The target is an acyl-CoA thioesterase from Francisella.

Target sequence: MYSKKVNIDPKHIDCQNILDNIHYPYYYELVRHEHFAGFGKTVEELTEQGINAVLLDEHIKFKKPITAGEVEITNKFTRLSKVKFVADQEIKVDGKVVSTNRCEITCIPAQGGRPFFPEYLESFIEY

Starting minibinder sequence: QNLTIDLDLIEAEEDNGKVFIQFFIQVVDDGVLREGLVDIFIDLNSGSPDSIDIEVTFFQRNPF

Backbone model:
Amino acid sequence: MYSKKVNIDPKHIDCQNILDNIHYPYYYELVRHEHFAGFGKTVEELTEQGINAVLLDEHIKFKKPITAGEVEITNKFTRLSKVKFVADQEIKVDGKVVSTNRCEITCIPAQGGRPFFPEYLESFIEY
Amino acid sequence: QNLTIDLDLIEAEEDNGKVFIQFFIQVVDDGVLREGLVDIFIDLNSGSPDSIDIEVTFFQRNPF
């Protein structure tokens, strides 16, 4: 399970002194992209090579408000089908899960066309 | 209005009465091409006639 400690930017805290719900995707994406890059190519490098890894669905649950400070964000990639994979993510504060996120992803050619699962990911993102 | 819909099979699997079928879909509507995935889930073991779930997602240009 990939895990990263992240500091919540105070500018993202709303008038109720909690992390604004519109900023959750930013923190989830930051950690998801960092984990993915460890497989050998960044999302940017894939794009430069004509491969778009695209987000099909994202489902964030807000379980407990985040007031400020340091959080832990986890990420796990799982292959769902021949062409689709998922990221399951959690935000933890003091070891407690305060939010979850599930993303469904596929890869497409940058110019459009049939989705595919890049071969280099097969040893990193498994069923 | 000119509408075309093309479906291209990606995968069809069955396991213990759970069926998964996935298509690449291309829709041309008045010259505008949209591409995506159609996922079909069928539970053959369900006692309900509404055991079929169909999800259609068209691709966006946003990275994951």

Nothing here rests on binding measurements: every structure and every effect is a computed prediction.

Would replacing the binder's I with L at position 10, E with M at 11, F with P at 24 and F with D at 64 be a gain or a loss for binding? A large predicted loss, and the starting design remains the reference, the best so far. The variant has no reliable docked position. Originally, binder F64 sits among the target's R32, H33, F36, V43, A53, F77 and I105, a largely hydrophobic pocket that should suit aspartate poorly. Proline may also disrupt the second strand, though the four replacements cannot be judged separately.

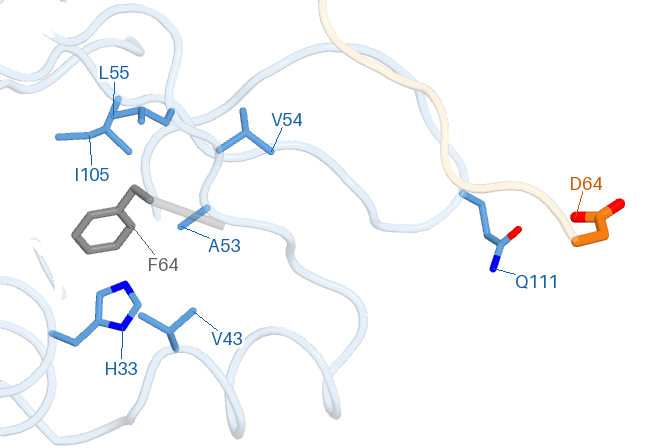
F to D at position 64, overlaid on the earlier pose near target H33, V43, A53 and I105, with the old side chain gray, the new one orange and target residues blue. These views use one predicted model apiece and draw its polar contacts as dashes; some don't hold up in repeat predictions, and the text doesn't count them.

What is the net effect of E to V at position 13, V to T at 28, N to I at 62 and F to M at 64? A net gain in predicted binding, making this the new reference. Binder N62 only grazed the target, whereas I62 rests against target L55 and forms a backbone hydrogen bond with it. Flexible, nonpolar M64 occupies much the same pocket as phenylalanine. Positions 13 and 28 make no lasting contact, so the tail is the likelier source of the gain.

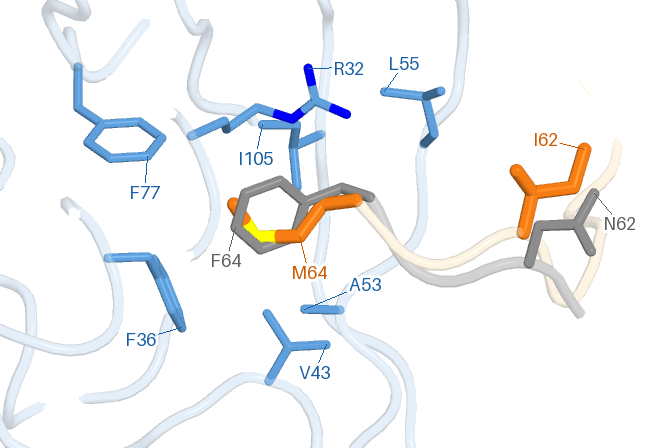
F to M at position 64 and N to I at 62, with target R32, F36, L55 and F77.

Suppose only improved binders are worth making: does D to I at position 8, I to A at 10, F to M at 59 and R to E at 61 qualify? It doesn't; predicted binding falls sharply, and no dependable pose emerges. In the reference, binder D8 forms a salt bridge with target R114, I10 lies against target K82 and V83, and F59 covers target L56, T106, I108 and P115. Giving up a charge pair and hydrophobic bulk together is probably too costly.

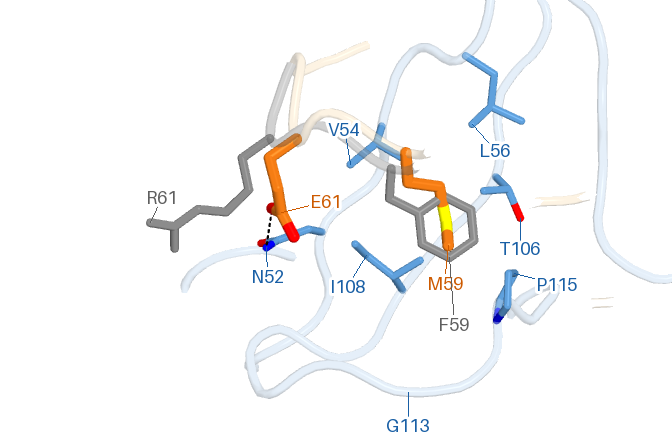
F to M at position 59 and R to E at 61, with target N52, L56, I108 and P115.

Would I to T at position 10 with F to Y at 24 be a gain or a loss? A predicted loss. Binder Y24 keeps the ring's contacts with target G113, R114 and P115, but the smaller, more polar T10 leaves target V83 and only brushes K82. Binder Q22 also loses its hydrogen bond to target S81. The contacts point toward position 10, without clearing the tyrosine.

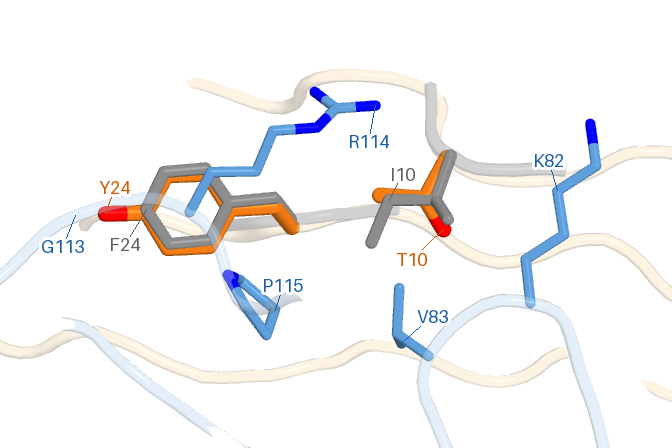
F to Y at position 24 and I to T at 10, with target K82, V83, R114 and P115.

What is the net effect of T to S at position 57 and R to G at 61? A predicted gain, and the reference takes both. Binder S57 touches target L56 as threonine did, and position 61 stays at the fringe, while binder L37 picks up contact with target T106. Smaller side chains may let the binder settle more closely, but the contacts explain little.

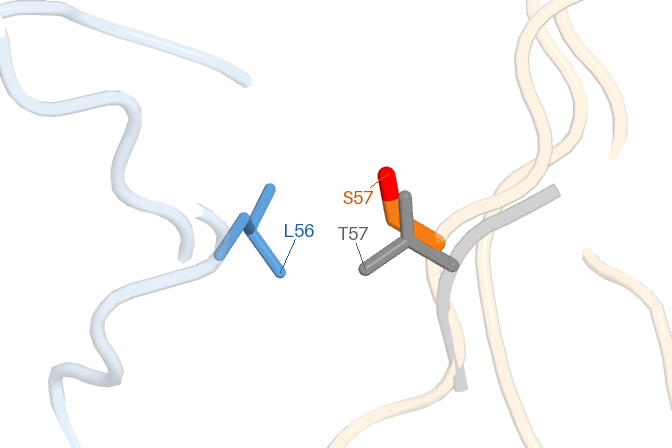
T to S at position 57, beside target L56.

Does L to I at position 37 with G to A at 47 qualify as an improvement? It doesn't; predicted binding is about flat, and the reference stands. Binder I37 keeps target T106 and P115 and trades V83 for K84, so either aliphatic shape seems acceptable here. Position 47, in a binder loop, has no sustained contact either way.

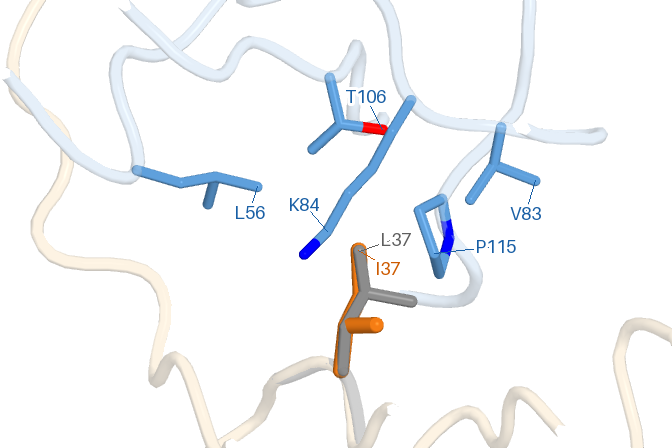
L to I at position 37, among target V83, K84, T106 and P115.

Is it a gain or a loss to combine D to Y at position 8, Q to Y at 22, S to W at 57 and G to Q at 61? A large predicted loss. The binder's tyrosines still touch target R114 and S81, but the salt bridge to the first and the hydrogen bond to the second are gone. Binder W57 and Q61 add hydrogen bonds to the target's L56 backbone and N52, yet binder F20 and L37 lose packing, and binder E55 nears the similarly charged target D57. The added bulk seems to disturb the fit.

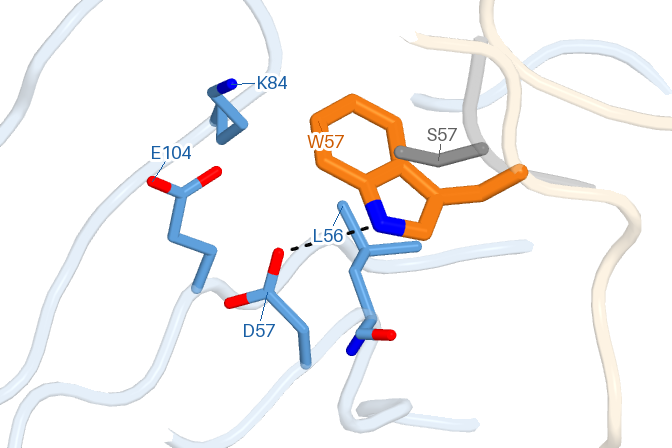
S to W at position 57, with target L56, D57, K84 and E104.

What is the net result of N to D at position 45, S to T at 57, I to E at 62 and M to F at 64? A net loss in predicted binding. Binder E62 retains the backbone bond to target L55 but loses the packing that isoleucine supplied. F64 fills the pocket again, without its backbone bond to target H33. T57 still touches target L56, and position 45 stays off the interface. Losing the hydrophobic side chain at 62 is a plausible cause.

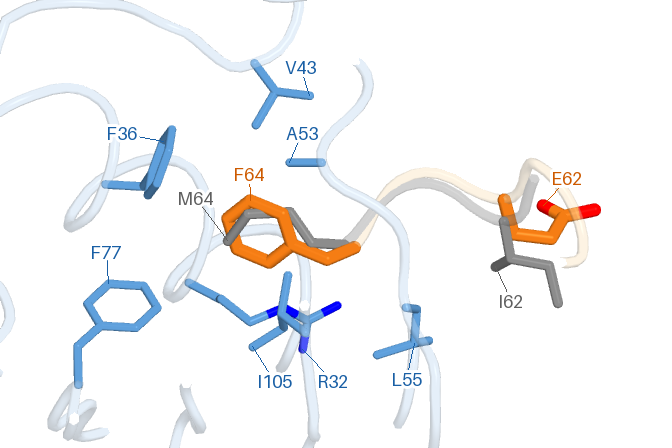
M to F at position 64 and I to E at 62, with target F36, A53, L55 and F77.

Would F to L at position 24, E to F at 35, D to F at 39 and P to A at 63 earn a place among the improvements? No; predicted binding drops steeply, and the variant cannot be placed with confidence. The replacements remove binder E35's hydrogen bond to the target's G113 backbone, D39's salt bridge with target K84, and the ring lying on target G113 to P115. Phenylalanine can supply neither polar interaction, which may explain part of the drop.

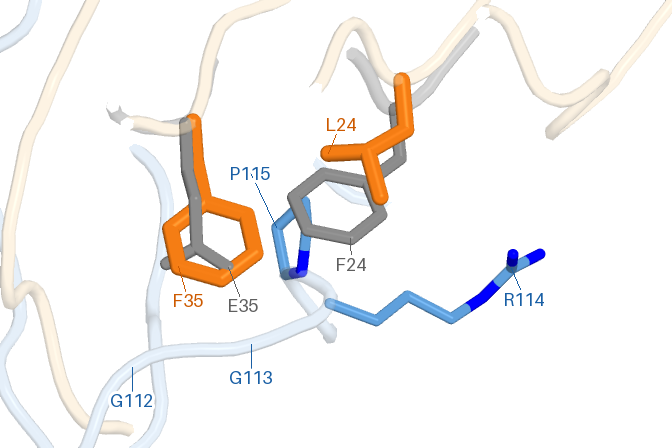
F to L at position 24 and E to F at 35, overlaid on the earlier pose beside target G112 to P115.

Would I to V at position 10, F to Y at 24, E to R at 35 and L to F at 37 be a gain or a loss? A large predicted loss. Binder R35 bonds to the target backbone at P109 and G113, and F37 spreads onto target L56 and K84. However, binder V10 loses target K82, Y24 loses target G113, and binder F20 and S57 lose their packing. A larger side chain at 37 may win contacts at its neighbours' expense.

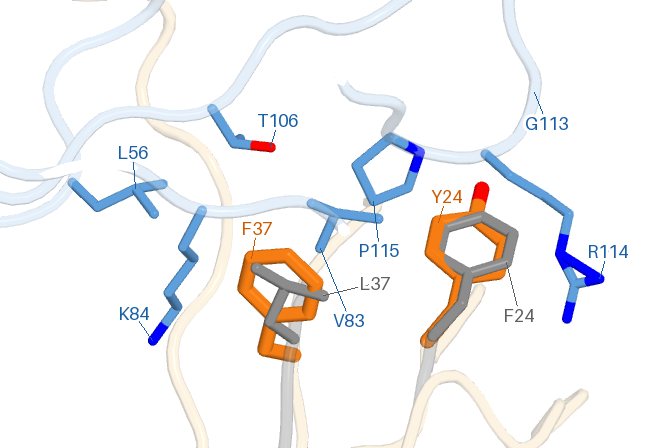
L to F at position 37 and F to Y at 24, with target L56, V83, K84 and P115.

What is the net effect of L to D at position 9, I to Y at 10, I to W at 62 and M to W at 64? A heavy loss in predicted binding. Neither tryptophan holds on to the target, leaving its L55 and the pocket unattended; these rings are probably too large. The binder's first strand loosens too, as D9 loses the backbone bond to target R114 and Y10 only skims target K82.

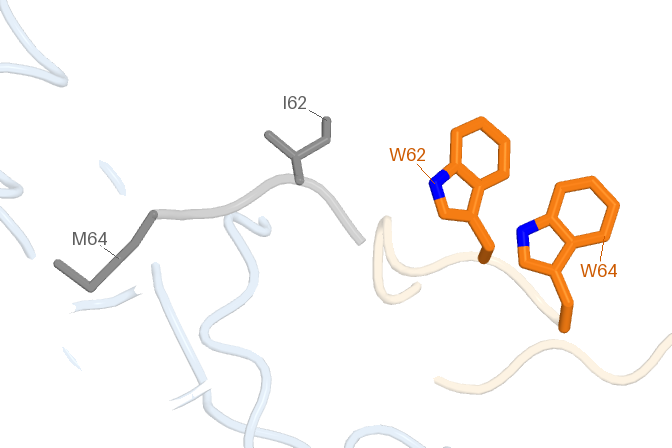
M to W at position 64 and I to W at 62, with the old binder overlaid on the new pose and no target residue near enough to draw.

Does Q to E at position 22, L to I at 37, G to A at 47 and D to R at 53 make the cut? It does; predicted binding goes up, and all four enter the reference. The replacements at 37 and 47 were neutral together earlier, which points toward the other two. Binder E22 keeps the hydrogen bond to target S81, and R53 has no persistent contact. The contacts offer no clear explanation, though a negative charge near target K82 and K84 may help.

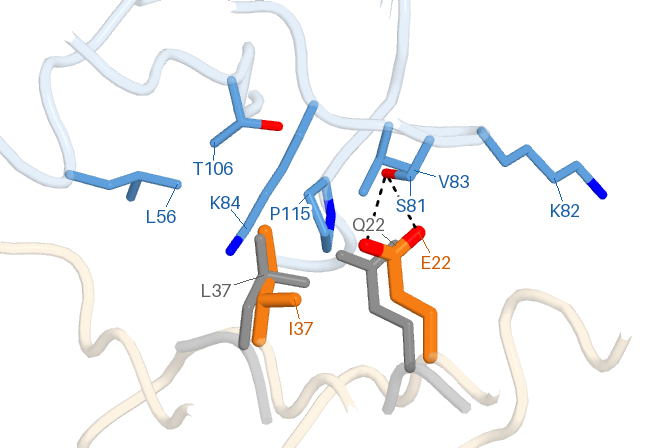
L to I at position 37 and Q to E at 22, with target S81, K82, K84 and T106.

Would F to Y at position 23 with R to S at 34 be a gain or a loss? Neither one, by prediction, so the reference stays. Both positions lie in binder strands, next to residues that touch the target, but neither engages it before or after. Neighbouring side chains in a strand generally point in opposite directions.

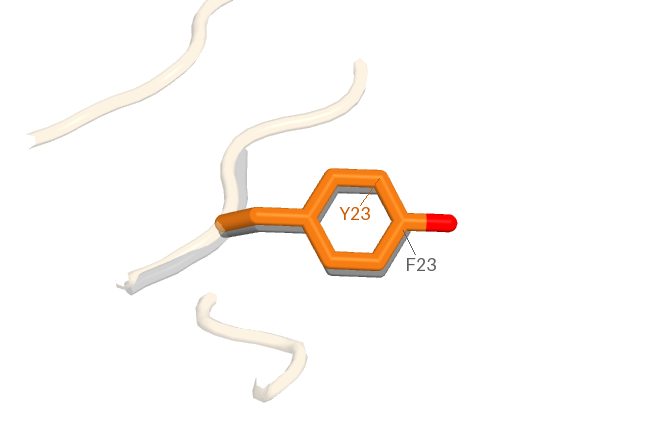
F to Y at position 23, with no target residue within drawing range.

What is the net effect of E to I at position 11, D to W at 39, F to I at 59 and M to Q at 64? A large net loss in predicted binding. Polar Q64 keeps its backbone bond to target A53 but abandons the hydrophobic pocket. Binder I59 no longer reaches target T106 or P115, I11 loses the hydrogen bond to the target's K82 backbone, and W39 swaps the salt bridge with target K84 for packing. Each change is a plausible contributor.

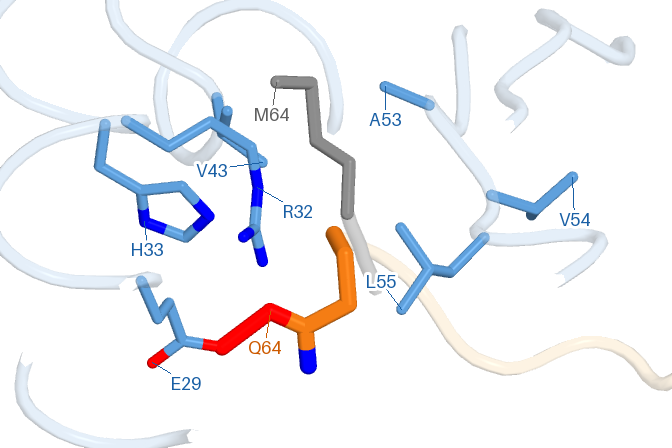
M to Q at position 64, with target R32, H33, A53 and L55.

Does A to V at position 12 with R to S at 34 count as an improvement? It doesn't; expected binding is essentially level, and neither is kept. Both binder positions stay clear of the target, which fits the lack of effect.

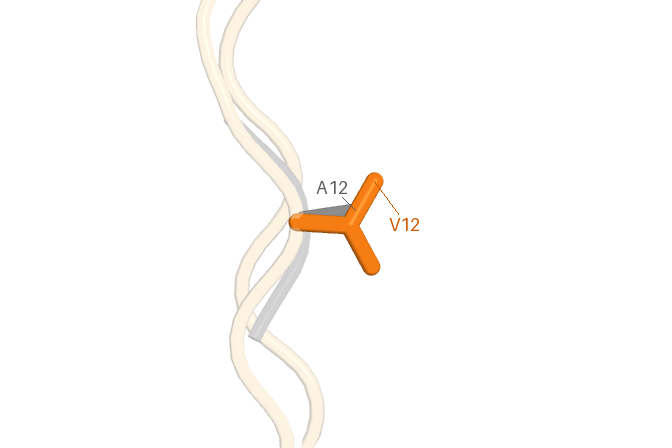
A to V at position 12, with no target residue close enough to show.

Would I to D at position 37 with F to R at 59 be a gain or a loss? A large predicted loss. Binder D37 forms a salt bridge with target K84, and R59 bonds to the target's G113 backbone. But neither covers target T106 or P115 any longer, and target L56 loses both binder 57 and 59. This patch apparently needs nonpolar cover more than new polar bonds.

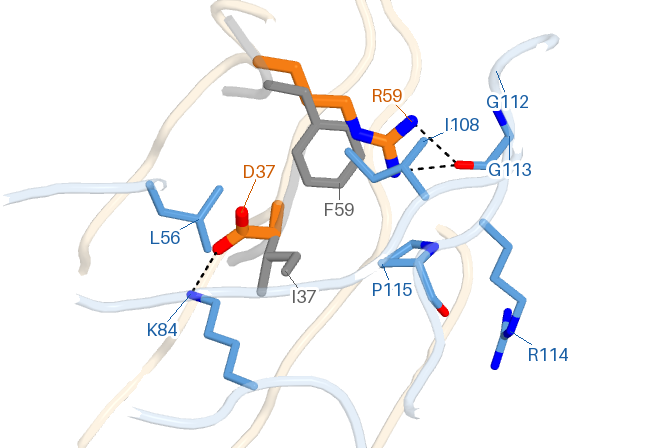
F to R at position 59 and I to D at 37, with target L56, K84, I108 and G113.

What is the net outcome of D to E at position 6, E to Q at 22, P to R at 63 and M to F at 64? A predicted loss. Binder Q22 still bonds to target S81, F64 fills the pocket, R63 gains contact with target V43, and position 6 stays uninvolved. These contacts do not account for the decline; losing the charge at 22 or proline's rigidity at 63 might.

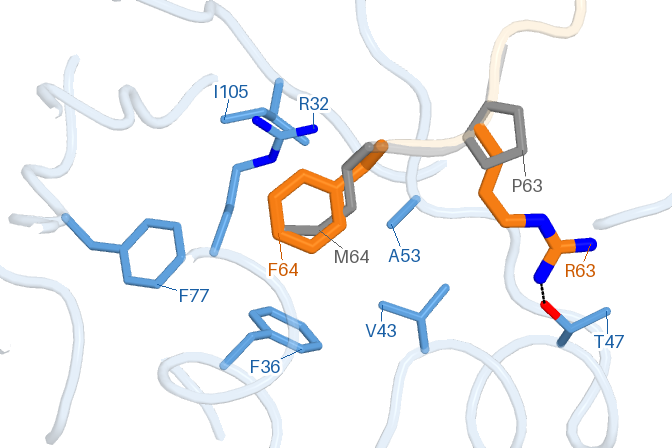
M to F at position 64 and P to R at 63, with target R32, F36, V43 and F77.

Does L to H at position 9, E to Q at 11, F to L at 24 and M to F at 64 qualify as an improvement? It doesn't; predicted binding goes far down. Binder F64 occupies the pocket and Q11 retains its contacts with target K82, while L24 trades target G113 for V83. The binder's first strand appears to shift: H9 bonds to target R114, D6 takes over D8's salt bridge, and I10 stops packing against target K82 and V83. That rearrangement may be the cost.

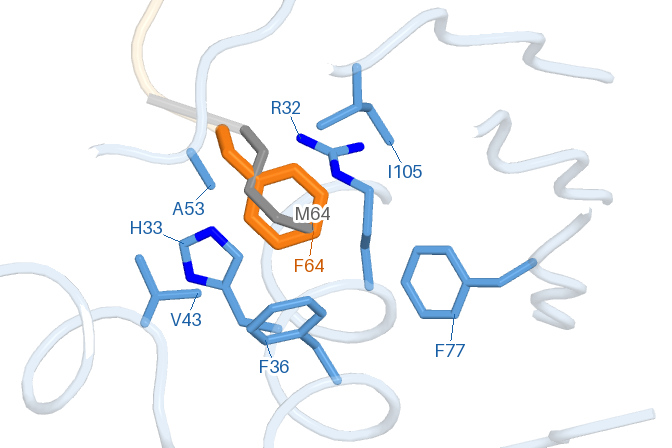
M to F at position 64, among target R32, H33, F36, F77 and I105.

Would E to Y at position 22, E to V at 55, S to N at 57 and P to E at 63 be a gain or a loss? A predicted loss. Binder V55 removes a like-charge pairing with target E104, but binder D39 now approaches that residue, and E63 lands near target E29 and E44. Binder Y22 gives up the hydrogen bond to target S81, while N57 still touches target L56. New repulsion and the lost bond probably outweigh any relief.

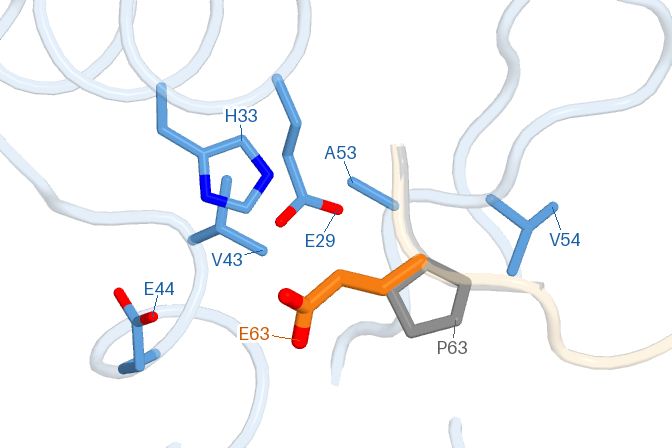
P to E at position 63, with target E29, H33, V43 and E44.

The best design overall is the reference from round 12, predicted to bind far better than the start, with a confidently modelled interface.

Final sequence: QNLTIDLDLIEAVEDNGKVFIEFFIQVTDDGVLREGIVDIFIDLNSASPDSIRIEVSFFQGIPM

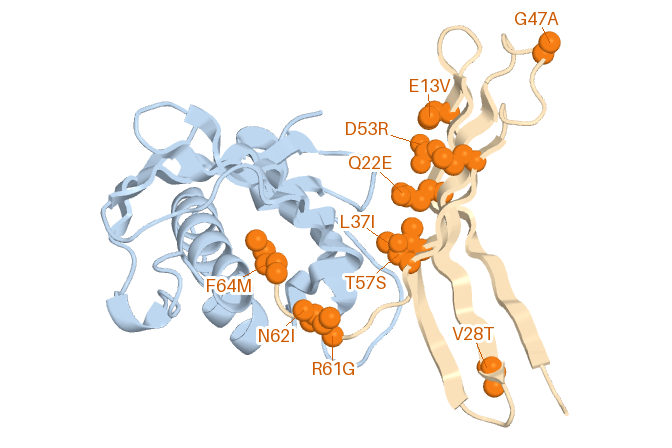
The final complex, with the target pale blue, the binder pale orange and side chains that differ from the start as orange spheres.

For this target, the predictions favor a hydrophobic binder tail. Methionine at 64 fills the pocket around target F36, V43, F77 and I105; phenylalanine also fits, while glutamine and tryptophan appear not to. Isoleucine at 62 adds packing to a backbone bond with target L55. In the middle, the predictions favor phenylalanine at binder 24 and 59, leucine or isoleucine at 37 and a small residue at 57, together covering target L56, T106, I108 and P115, with isoleucine at 10 against target K82 and V83.

Around that core, they favor acidic binder residues: D8 for target R114, D39 for K84, E22 for S81, and E11 and E35 for the backbone at K82 and G113. They argue against charges at 37 and 59, bulky rings in place of these polar partners, and added negative charge near target E29 and E44. Because the replacements came in groups, each single-position preference remains an inference.